Q: The target is the Streptomyces protein GrpE.

Target sequence: MTGSGPQGAELERLRRLVEERTADLQRVKAEYDNYRKRVRRDRLAVREIAVANVVRTLLPALDAVDRACANEPPTPGLREIADSLREQLGSLGLTSFGEVGDPFDPACHDALAHHVSPDRDSLVCSAVLRPGYRLGDHLVRPAHVEVTGPAPPARSPQERDRGVHAPAPADRPPLPAARS

Starting binder: SRREEYRRMFEELAELIDEAIETGSEEDAQRAGELLNEIPPEAFEDPELKALSAEQLRRFVALLKSMR

All structures and binding effects discussed here are computed predictions, not laboratory measurements.

The first change is A29K, in the binder's second helix. The starting design has no reliable pose, so the alanine's contacts are unknown. Is this mutant a gain, a loss or neutral for binding?

A: A predicted loss against the starting design, which remains the baseline. The mutant cannot be placed reliably either, so no contact explains why a long, charged lysine fares worse than a small alanine.

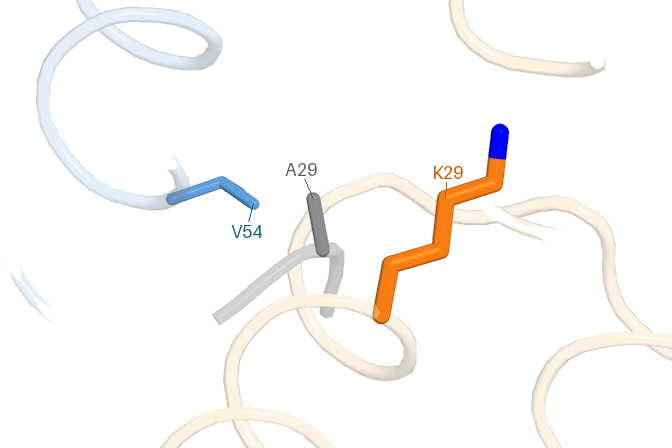
A29K near target V54, with the old side chain gray, the new one orange and the target residue blue. Dashes in these pictures mark polar contacts in a single prediction; some don't hold up in repeat predictions, and the text doesn't count them.

Q: R68P puts proline at the binder's tail, replacing an arginine whose partners are also unknown. Is it harmful or helpful?

A: Harmful, according to the prediction. Proline removes a positive charge and restricts the backbone, but the pose is still too uncertain to say whether either matters.

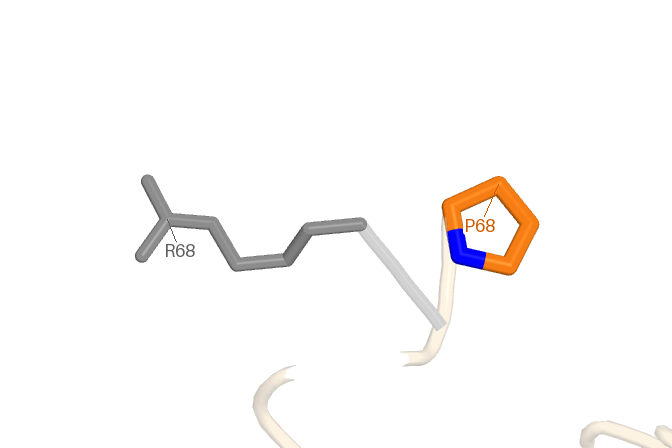
R68P, with the old binder laid onto the new pose and no target residue close enough to draw.

Q: E45F swaps a third-helix glutamate, with no established contacts, for an aromatic ring. Does it weaken or strengthen the association?

A: It is predicted to weaken it. The extra hydrophobic surface brings no definite pose, and the cause stays open.

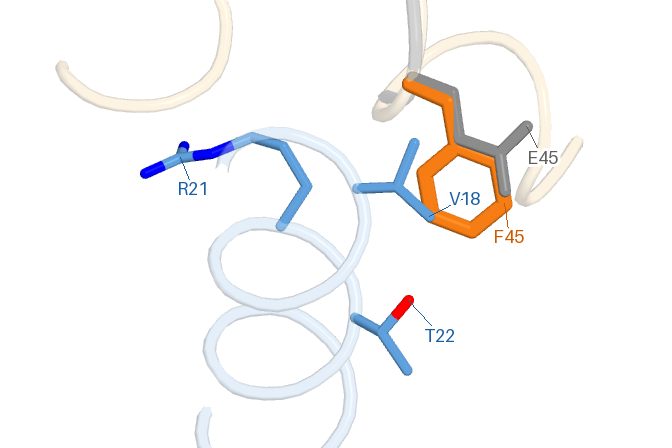
E45F near target V18, R21 and T22, with the old binder laid onto the new pose.

Q: E26M replaces a second-helix glutamate, its partners likewise uncertain, with methionine. Tell me whether that affects binding.

A: It doesn't appear to: predicted binding is about the same. Trading the charge for a flexible, nonpolar chain leaves the pose unresolved, and the change is not kept.

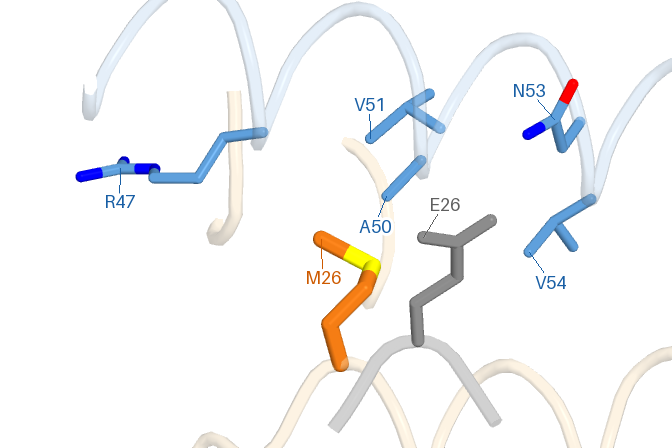
E26M with target R47, A50, V51, N53 and V54.

Q: E26D+L57A shortens that same glutamate and trims a leucine in the binder's fourth helix. Neither has known contacts. Gain, loss or neutral?

A: A computed loss. With no trustworthy pose, and neither change tried alone, the blame cannot be assigned.

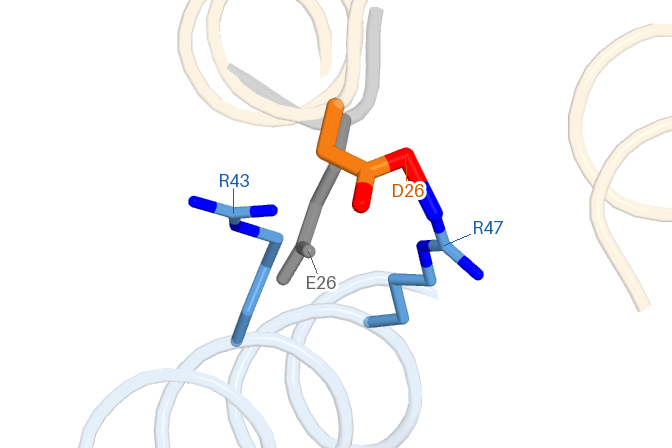
E26D near target R43 and R47, with the old binder laid onto the new pose.

Q: A29V gives the second-helix alanine, still without defined partners, a branched nonpolar side chain. Harmful or helpful?

A: Harmful, the prediction suggests, and the pose remains unsettled. Since both lysine and valine do worse than alanine, this position may have little room to spare.

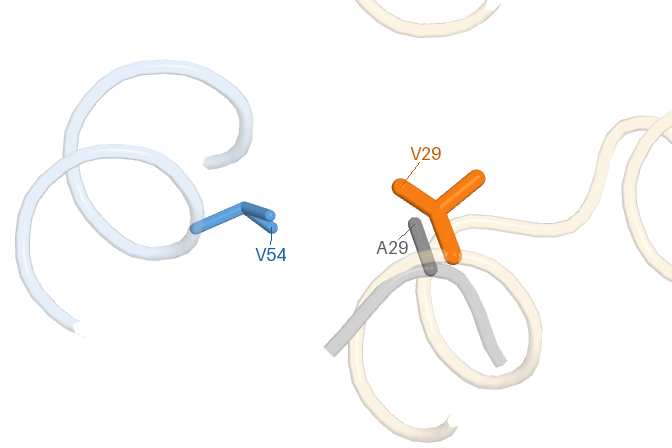
A29V beside target V54.

Q: L64I turns a fourth-helix leucine, whose contacts are unknown, into its isomer. Does it weaken or strengthen the association?

A: It strengthens it greatly in the prediction, and this mutant becomes the baseline. The binder now takes a well-defined pose, with I64 against target V54, V55 and L92. Isoleucine branches closer to the backbone than leucine does, and that shape probably fits this hydrophobic patch better.

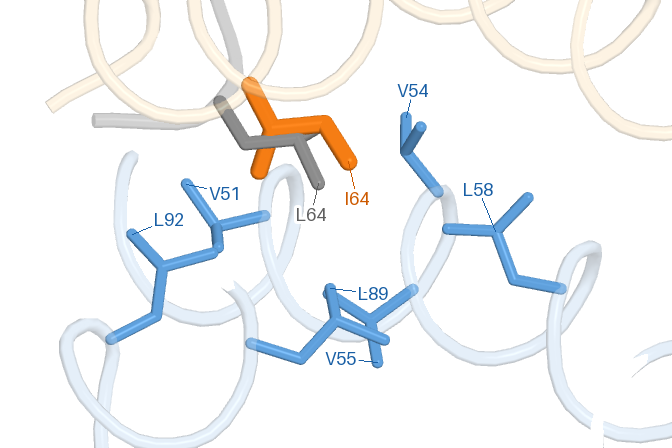
L64I among target V51, V54, V55, L58, L89 and L92.

Q: In that baseline, binder Q30 in the second helix rests against target V54 and T57. Tell me whether Q30R affects binding.

A: It seems to: predicted binding improves, and Q30R joins L64I in the baseline. The arginine keeps both contacts and also reaches target N53. No salt bridge appears, so the benefit may come from its longer chain covering more of the target helix.

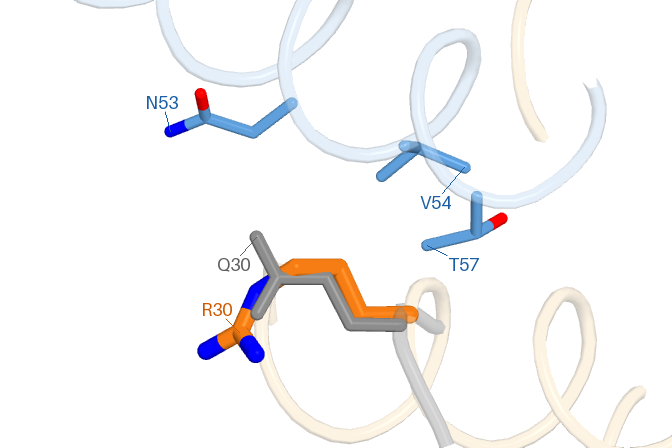
Q30R with target N53, V54 and T57.

Q: Binder M67, at the end of the fourth helix, lies against target A50, V51 and V54. Is M67I a gain, a loss or neutral?

A: A large predicted loss. Isoleucine holds on to A50 and V51 but loses V54, and a new contact between binder N37 and target A61 does not compensate. Methionine's longer, unbranched chain seems better able to span this surface.

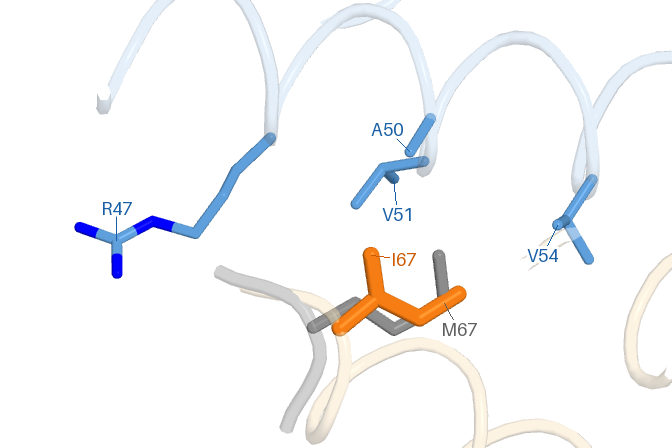
M67I with target R47, A50, V51 and V54.

Q: I64W puts tryptophan where the binder's isoleucine meets target V54, V55 and L92. Is it harmful or helpful?

A: Very harmful, by the prediction. The binder no longer has a dependable pose. Tryptophan is hydrophobic too, but its rigid double ring is probably too bulky for the space between these side chains.

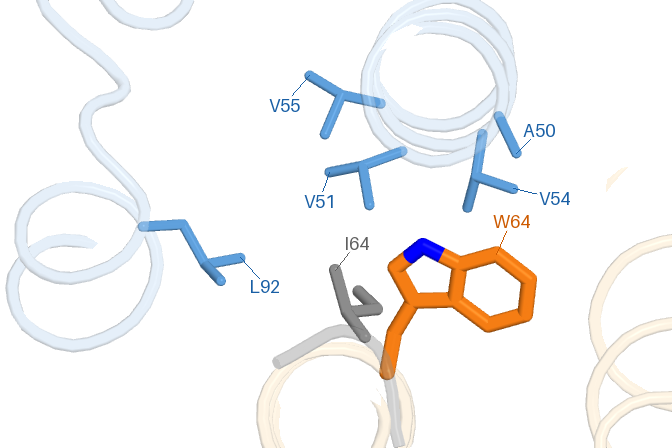
I64W with target A50, V51, V54, V55 and L92.

Q: In the baseline, the binder's terminal R68 forms a salt bridge with target E48. It also leans on target L92 and hydrogen-bonds to its backbone. Does R68Y weaken or strengthen the association?

A: It is expected to weaken it sharply, and the pose becomes uncertain. Tyrosine has no positive charge to pair with E48, so the change plausibly removes an anchor beside the hydrophobic patch.

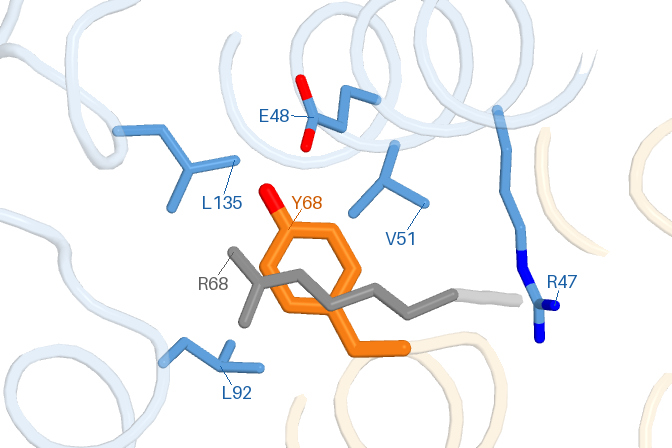
R68Y with target R47, E48, V51, L92 and L135.

Q: I64R replaces the isoleucine touching target V54, V55 and L92 with arginine. Tell me whether that affects binding.

A: It seems to: modelled binding is far weaker, with no clear placement on the target. Those nonpolar side chains offer nothing to offset a buried charge, and arginine may also be too long.

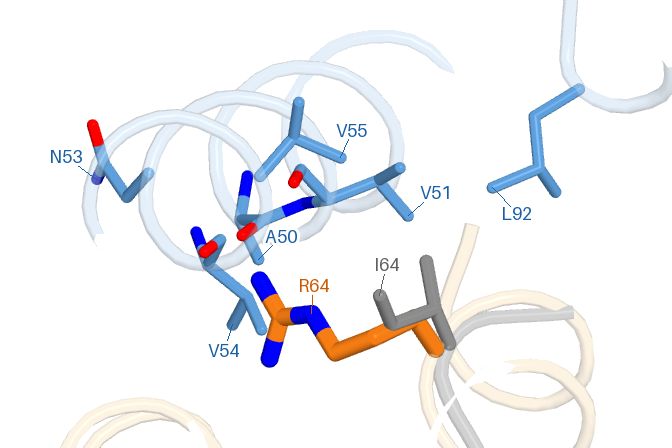
I64R laid onto the earlier design's pose, with target A50, V51, N53, V54, V55 and L92.

Q: Binder G33, in the second helix, only grazes target T57 and L58, while P41, in the third, just brushes target L78. How would you label G33A+P41V: gain, loss or neutral?

A: A predicted gain, and both changes enter the baseline. A33 now sits against T57 and L58, and V41 meets target A64 and V65. Elsewhere, binder E34 loses touch with target T57, and binder I64 with target V55. Both new side chains may fill gaps at the interface, and replacing glycine and proline may steady the helices. They come together, so neither can take the credit alone.

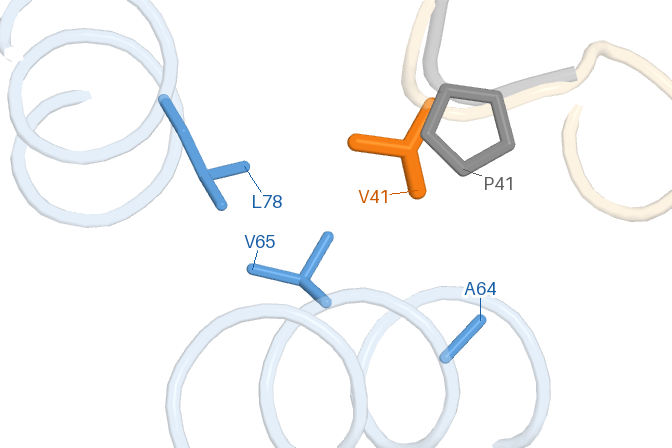
P41V with target A64, V65 and L78.

Q: Binder I64 now touches target V51, V54 and L92. Is I64V harmful or helpful?

A: Neither, apparently: computed binding is about the same, so the baseline keeps isoleucine. Valine retains V51 and L92 but loses V54, while binder K65 picks up a contact with target S91. Valine is a carbon smaller but branches at the same point, which supports the idea that a compact, beta-branched shape matters here.

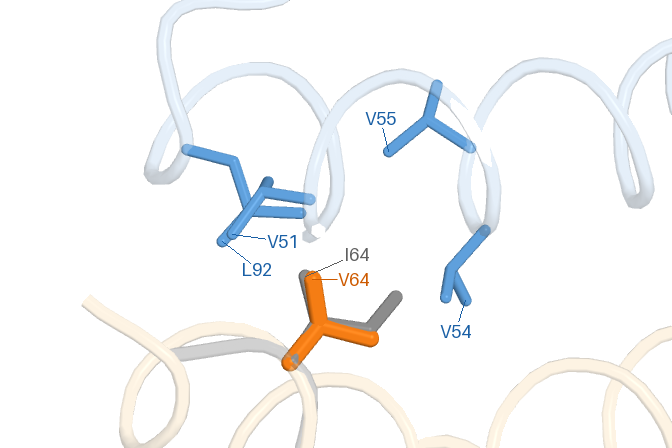
I64V with target V51, V54, V55 and L92.

Q: Binder N37, in the second helix, hydrogen-bonds to the backbone of target T57 and A61 and rests on P60. Binder I64 still meets target V51, V54 and L92. Does N37D+I64V weaken or strengthen the association?

A: It weakens it severely in the prediction, leaving no reliable pose. Because I64V alone is about neutral, N37D is the likely cause, though the two could interact. Aspartate lacks asparagine's hydrogen-bond donor and would put a negative charge near the target's backbone carbonyls.

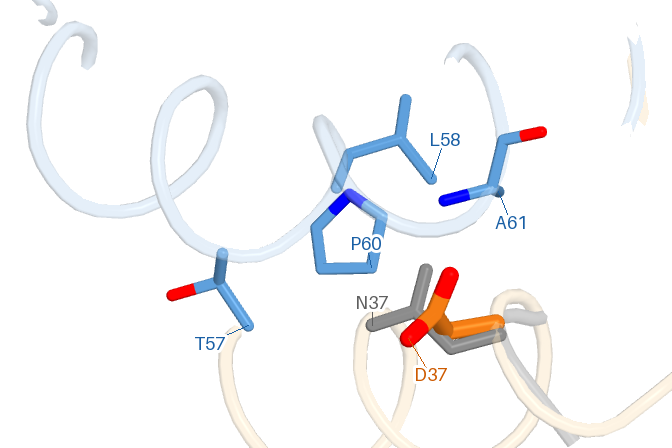
N37D laid onto the earlier design's pose, with target T57, L58, P60 and A61.

Q: Which design comes out best overall?

A: The one carrying Q30R+G33A+P41V+L64I. It has a confidently modelled interface and is predicted to bind far better than the starting design.

Final binder: SRREEYRRMFEELAELIDEAIETGSEEDARRAAELLNEIPVEAFEDPELKALSAEQLRRFVALIKSMR

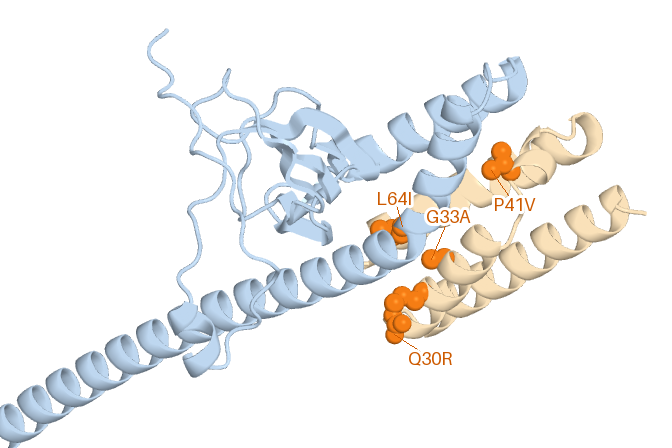
The whole final complex, with the target pale blue, the binder pale orange and the side chains that differ from the start as orange spheres.

Q: What does this target want from a binder?

A: The predictions favor closely fitted nonpolar side chains over target A50, V51, V54, L58 and L92. On the binder's fourth helix, that means isoleucine or valine at 64 and methionine's reach at 67. Binder F60 and V61 extend this surface, though neither is varied.

On the second helix, they favor a small alanine at 29, which ends up against target V54, and a long arginine at 30, alongside target N53 and V54. Alanine at 33 and valine at 41 are favored as a pair, carrying the packing along to target A64 and V65.

Around this core, the favored polar residues are asparagine at 37, bonding to the target's backbone, and arginine at 68, pairing with target E48.

The predictions argue against leucine, tryptophan or arginine at 64, isoleucine at 67, larger residues at 29, phenylalanine at 45, giving up the arginine at 68 and, probably, a negative charge at 37.